The target is a pyridoxamine 5'-phosphate oxidase N-terminal domain-containing protein from Chloroflexota.

Target sequence: MTSQIPESTRDLFERPILCALSTINPDGQPHTVPVWCDLESGHVRVNSPDNTKKARNMNEGSKVTVLIIDPQSPYHWVEVQGHIAEIKDESHGARDHINSLSMKYRGEPVYQSYGNVPQNRLMYVIQPDKVNGQ

Starting minibinder sequence: GMTVKEKFVESMKNAAWKSPGQNVEEILDMYDLKADKAKSNKEILKLFEEYIEIVKKKLKPEVLEQLKKDYEELKKEN

In silico complex, binder last:
Amino acid sequence: MTSQIPESTRDLFERPILCALSTINPDGQPHTVPVWCDLESGHVRVNSPDNTKKARNMNEGSKVTVLIIDPQSPYHWVEVQGHIAEIKDESHGARDHINSLSMKYRGEPVYQSYGNVPQNRLMYVIQPDKVNGQ
Amino acid sequence: GMTVKEKFVESMKNAAWKSPGQNVEEILDMYDLKADKAKSNKEILKLFEEYIEIVKKKLKPEVLEQLKKDYEELKKEN
């Protein structure tokens, strides 16, 4: 089924590979930035401070795309076209999530923001609508 | 020419380009949005001061010095 993450691409979400997250600006321009991600119960999860351009672009139902390319095998990649199904704040899992990503990508169990900037973090749960890859 | 906002955003991007780091892109994205919402050149200068405080311990010395120089030049114009 084209809306499920294929088993053959799960490694791309498990390894600490930066992914490209594309969101849509108010003027229709795609906004694409590198982010950390993981996969939980068939959903792609990303995390952001609440006051970034990507956060401004992501409300419940917003369309997004995630692309991960294996840097060691660049013909191995996954694209998830999906939508924001849930947005969770720090008291509802966002802090635990950014800490888990920090461990995955940095080996650091407690996330520390760049420059120790105070942040309100949000976890975005992305429901796949169409999945492509190889 | 470039507006005060545009000069600020370019200065941030140049500094980040020359001193890349984990999650620097999130701080750029945050301050780019703050600059878009700013209603005066004075507010931009305040954001620039805030940005320098955030990055001053993370940037290479020469990149920080250029960023501070950019700020002082922009301040003189406004």

All structures and outcomes described here are computed predictions, and none has been checked by experiment.

## Met30 to Tyr

Changing Met30 to Tyr, in the binder's second helix, was predicted to be deleterious. Methionine lay against target Pro49 and Asn51, while tyrosine kept Asn51 and traded Pro49 for Val117. Binder Asn23 gained contacts with target Tyr111 and Tyr114, and a salt bridge to target Lys54 passed from binder Glu26 to Asp29. A rigid ring may fit here less well than a flexible chain.

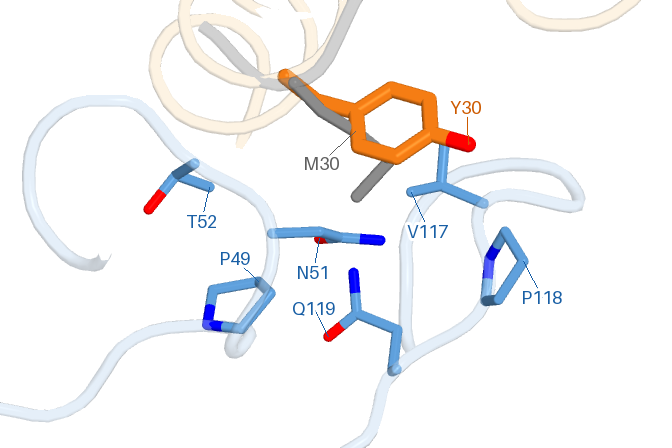
Met30 to Tyr near target Pro49, Asn51 and Val117, with the old side chain in gray, the new one in orange and target residues in blue. Here and below, any dashes link polar atoms that lie close in one sampled model; some don't hold up in repeat predictions, and the text doesn't count them.

## Gly21 to Leu

Predicted binding was weaker with Gly21 mutated to Leu. This binder loop residue had no steady contact with the target, whereas leucine reached target Tyr114, as did binder Ile54. The added contacts do not explain the loss. The loop may need backbone angles that only glycine adopts easily.

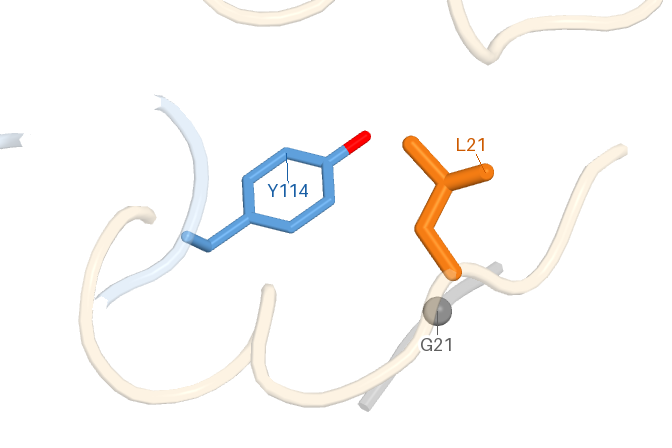
Gly21 to Leu beside target Tyr114.

## Glu26 to Asp

Shortening Glu26 to Asp in the second helix was computed to be favorable, and this mutant became the running best. Like glutamate, aspartate rested on target Pro49 and formed salt bridges with Lys54 and Arg121. Binder Asp29 also gained a bridge to target Lys54. With one fewer methylene, aspartate may hold the same charge in place at a smaller cost in flexibility.

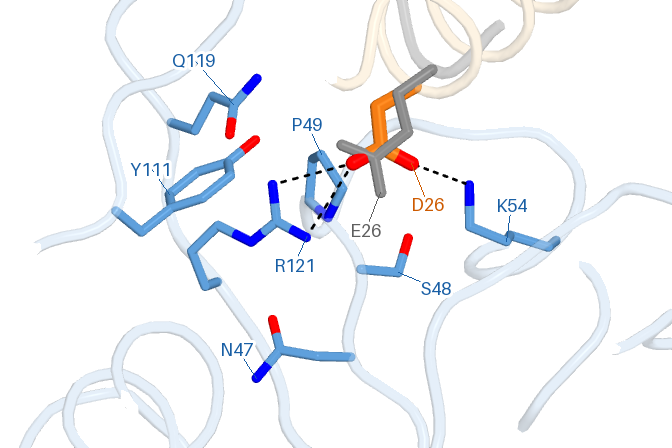
Glu26 to Asp among target Pro49, Lys54 and Arg121.

## Ile54 to Ala

On the new Asp26 background, the Ile54 to Ala mutant was predicted to bind more weakly. From the binder's third helix, isoleucine had pressed against target Val117, but alanine only grazed Tyr114, Gly115 and Val117. Binder Ile27 also lost target Val117, and binder Val55 lost target Tyr114, suggesting that these residues work as one hydrophobic cluster.

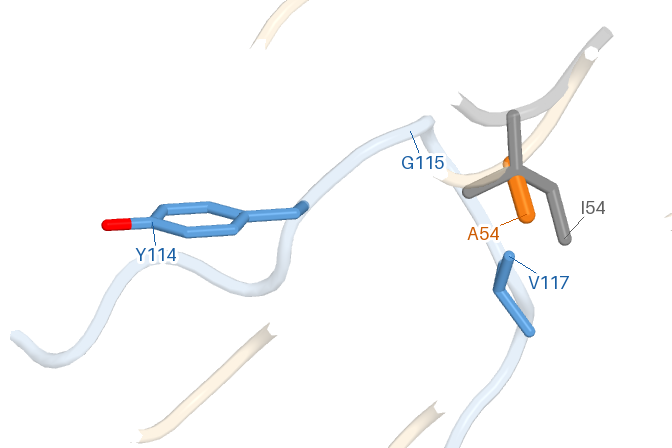
Ile54 to Ala facing target Tyr114, Gly115 and Val117.

## Leu33 to Ile

Swapping Leu33 for Ile in the second helix was predicted to be strongly deleterious. Both isomers touched target Thr52, Lys53 and Arg56. Farther away, binder Val55 lost target Tyr114, and binder Asn23 gained a hydrogen bond to the backbone of target Gln112. These contacts hardly explain so large a drop, though isoleucine's branch next to the backbone may sit awkwardly in this helix.

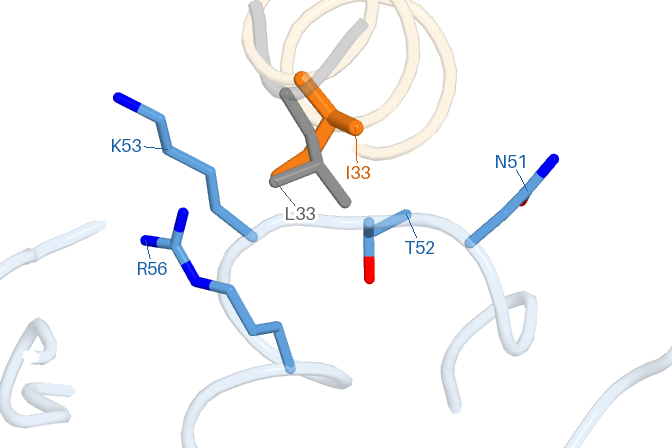
Leu33 to Ile next to target Thr52, Lys53 and Arg56.

## Asp26 to Thr

With Asp26 changed to Thr, predicted binding was much weaker. Threonine stayed against target Pro49, but its neutral hydroxyl could not replace the salt bridges to Lys54 and Arg121. Binder Glu25 picked up a bridge to target Lys54, which was evidently not enough. The site appeared to need a negative charge at position 26 itself.

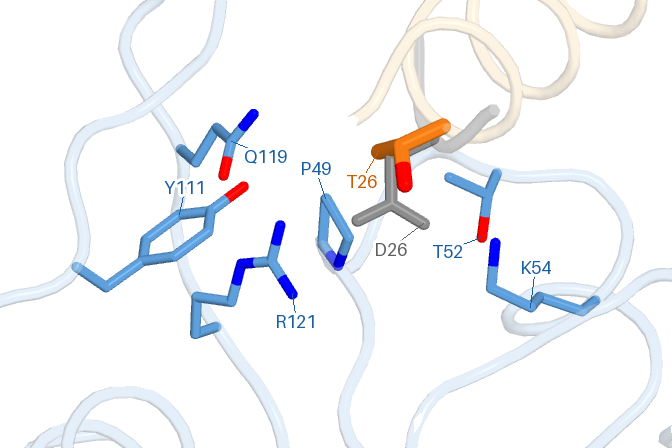
Asp26 to Thr with target Pro49, Lys54 and Arg121.

## Asp32 to Tyr

The mutation of Asp32 to Tyr, also in the second helix, was computed to be unfavorable. Aspartate had lain alongside target Lys53 and paired with its charge, while tyrosine merely brushed His31 and Lys53. Binder Gln22 gained a hydrogen bond to the backbone of target Pro34, but the lost salt bridge probably mattered more.

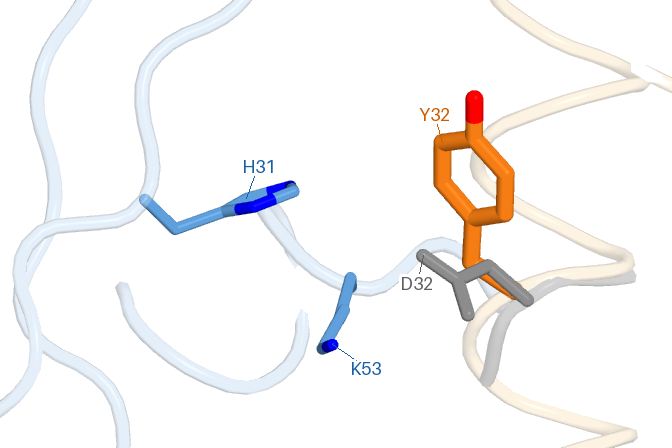
Asp32 to Tyr near target His31 and Lys53.

## Lys58 to Glu

Reversing a charge in the third helix, Lys58 to Glu, was predicted to be neutral. Both side chains leaned on target Tyr114, and glutamate also touched Gly115 and hydrogen-bonded to its backbone. The sign of the charge seemed to matter little here, perhaps because either residue can offer methylene groups to the ring. The running best kept Lys58.

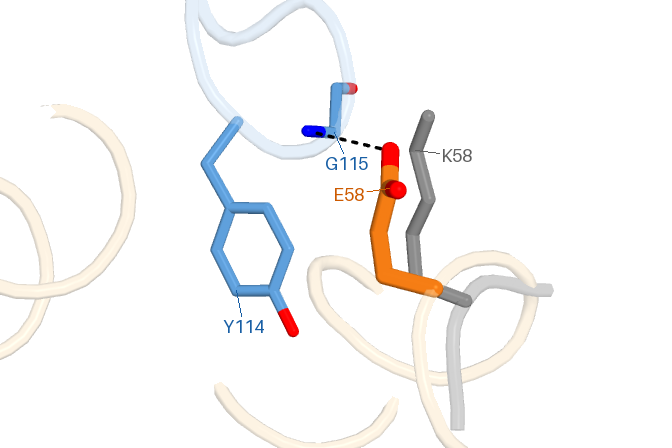
Lys58 to Glu beside target Tyr114 and Gly115.

## Asp26 to Ile

Replacing Asp26 with Ile was computed to be highly unfavorable. As with threonine, the contact with target Pro49 survived and the salt bridges to Lys54 and Arg121 disappeared. A hydrocarbon side chain offers those positive groups no partner. Both substitutes also branch next to the backbone, so shape may have added to the cost of losing the charge.

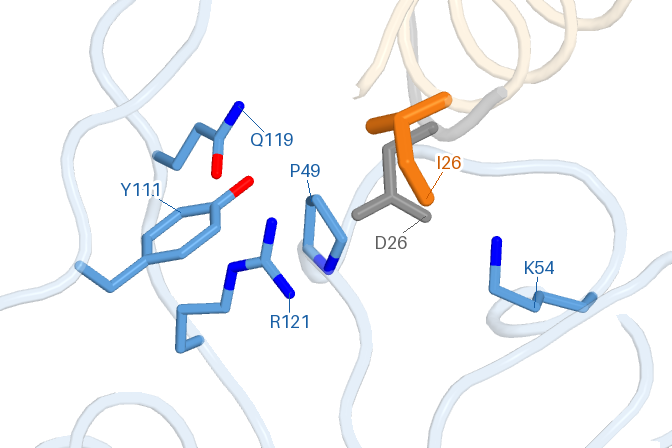
Asp26 to Ile with target Pro49, Lys54 and Arg121.

## Ile54 to Val

Trimming Ile54 to Val weakened predicted binding. Valine still met target Val117, as isoleucine had, so the contacts alone do not explain the result. Taken with the alanine mutant, it suggested that isoleucine's full volume helps fill the space against the target.

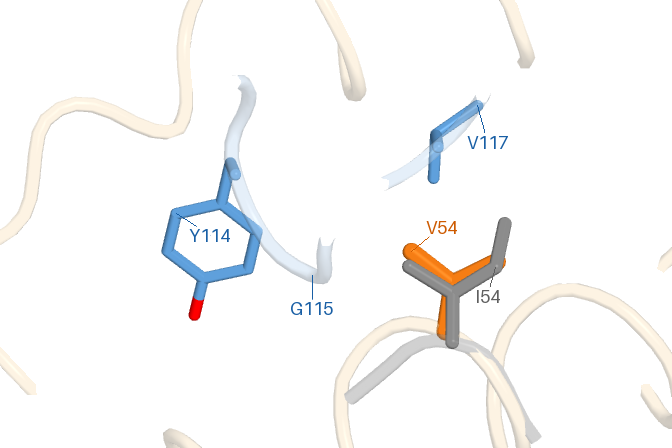
Ile54 to Val facing target Tyr114, Gly115 and Val117.

## Leu33 to Ala

The Leu33 to Ala mutant was predicted to bind more weakly. Alanine kept target Thr52 and Lys53 but fell short of Arg56, while binder Met30 gained a contact with target Val117. The penalty was smaller than with isoleucine. Leucine probably combines the reach that alanine lacks with a better shape for this helix than its isomer.

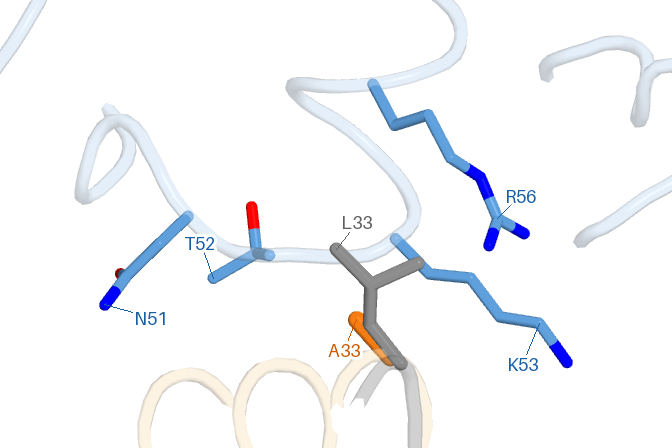
Leu33 to Ala next to target Thr52, Lys53 and Arg56.

## Asn23 to Pro

Mutating Asn23 to Pro was predicted to be beneficial, and the new running best carried both Pro23 and Asp26. Near the start of the second helix, asparagine had touched only target Tyr111. Proline kept that contact and added Trp36 and Arg106. Its nonpolar ring plausibly suits the aromatic neighbors, and proline is often comfortable in a helix's first turn, where it can stiffen the backbone without breaking helical hydrogen bonds.

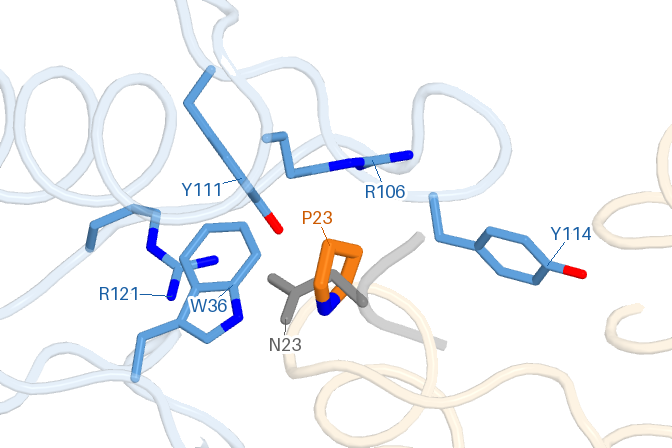
Asn23 to Pro among target Trp36, Arg106 and Tyr111.

## Gly21 to Leu, with Pro23

Retried on this running best, Gly21 to Leu was computed to be unfavorable. Glycine now lightly touched target Leu18 and Trp36, and leucine found no steady partner. Leucine had thus lost out both with and without a target contact, which fitted the idea that the loop itself prefers glycine.

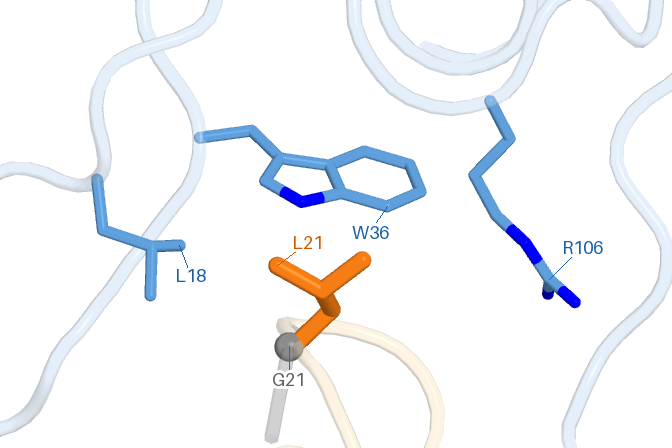
Gly21 to Leu near target Leu18, Trp36 and Arg106.

## Asp32 to Asn

Predicted binding was weaker when Asp32 became Asn. The amide remained against target Lys53 but could not form the salt bridge. Because the two residues are nearly the same size and shape, this mutant pointed to charge more clearly than the tyrosine mutant had.

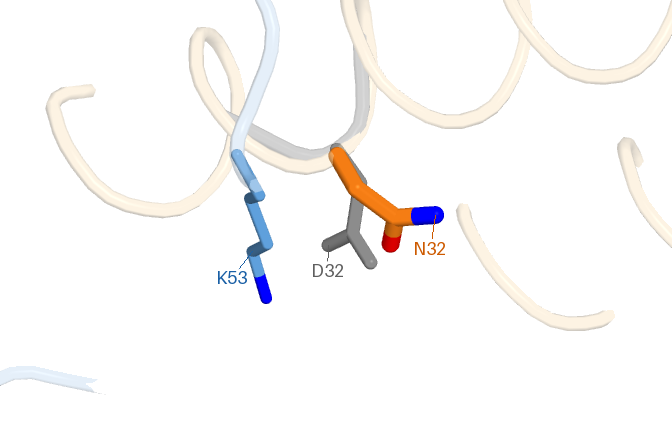
Asp32 to Asn beside target Lys53.

## Met30 to Tyr, with Pro23 and Asp26

In this later setting, Met30 to Tyr was predicted to be deleterious. Methionine by now spanned target Pro49, Asn51 and Val117, and tyrosine held only Asn51. Both tyrosine mutants gave up Pro49, suggesting that a slender, bendable side chain follows this surface better.

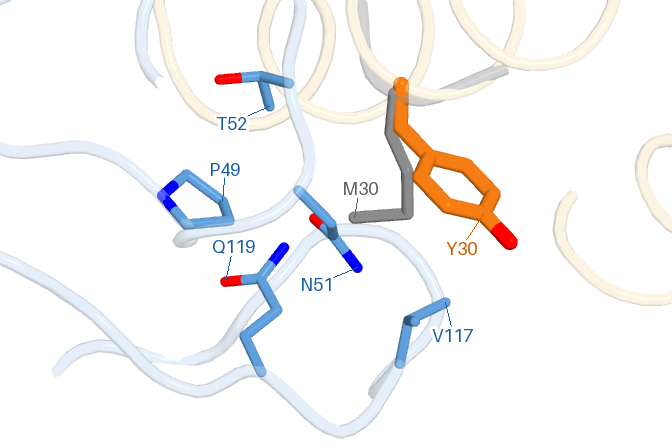
Met30 to Tyr with target Pro49, Asn51 and Val117.

## Ile27 to Ala

Cutting Ile27 back to Ala in the second helix made predicted binding much weaker. Isoleucine had touched both target Tyr114 and Val117, while alanine kept only Tyr114. Binder Pro23 gained a contact with that tyrosine, without rescuing the mutant. Removing three carbons probably left a gap in the hydrophobic cluster.

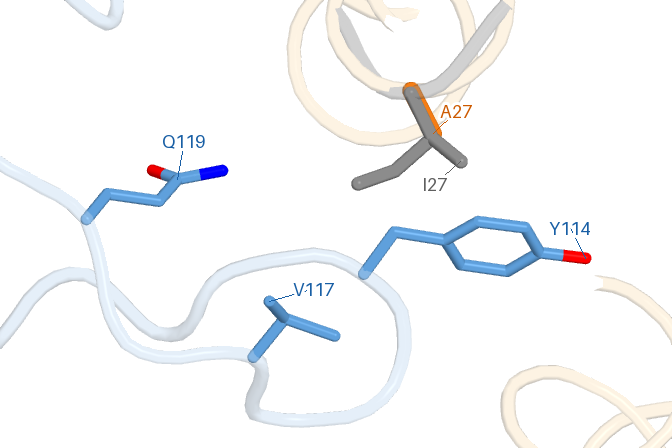
Ile27 to Ala facing target Tyr114 and Val117.

## Pro20 to Gly

Exchanging Pro20 for Gly was predicted to be neutral. Neither residue made a steady contact with the target from this binder loop, and the added backbone freedom had no clear effect. The running best kept Pro20.

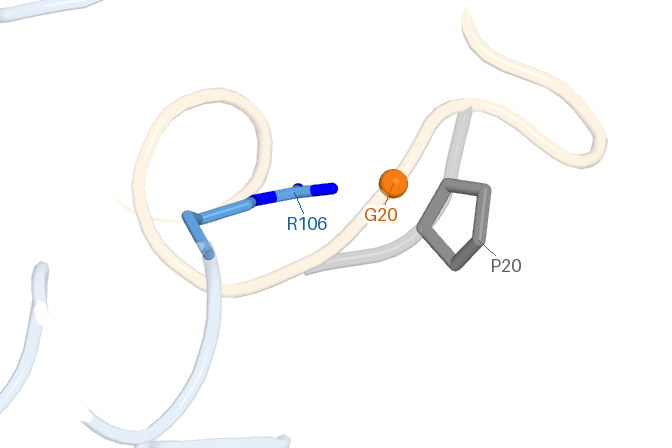
Pro20 to Gly with target Arg106.

## The resulting design

The best design overall carried two mutations, Glu26 to Asp and Asn23 to Pro. It was predicted to bind much more tightly than the starting design, with a confidently modelled interface.

Final sequence: GMTVKEKFVESMKNAAWKSPGQPVEDILDMYDLKADKAKSNKEILKLFEEYIEIVKKKLKPEVLEQLKKDYEELKKEN

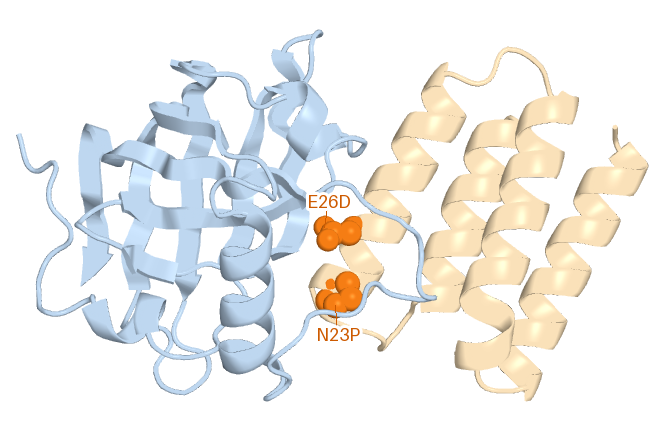
The whole final complex, with the target in pale blue, the binder in pale orange and the side chains that differ from the start as orange spheres.

## What the predictions favor

The predictions favor a second helix that presents acidic side chains to the target's basic residues. Binder position 26 needs a negative charge for target Lys54 and Arg121, preferably from aspartate, and binder Asp32 should keep its bridge to target Lys53. Binder Asp29 and Asp36 also paired with target Lys54 and Lys53, respectively, although neither was mutated.

They also favor well-fitted nonpolar side chains. Binder Ile27 and Ile54 cover target Val117, and Ile27 joins Val24, Val55 and Lys58 around target Tyr114. Flexible binder Met30 spans target Pro49, Asn51 and Val117, while binder Leu33 lies against target Thr52, Lys53 and Arg56. At the start of the second helix, proline at position 23 suits target Trp36, Arg106 and Tyr111.

The changes to avoid, by these predictions, are removing the charge at binder positions 26 or 32, shrinking 27, 33 or 54, and placing isoleucine at 33, tyrosine at 30 or leucine at 21. Positions 20 and 58 each tolerated the one substitution tried, without a predicted gain.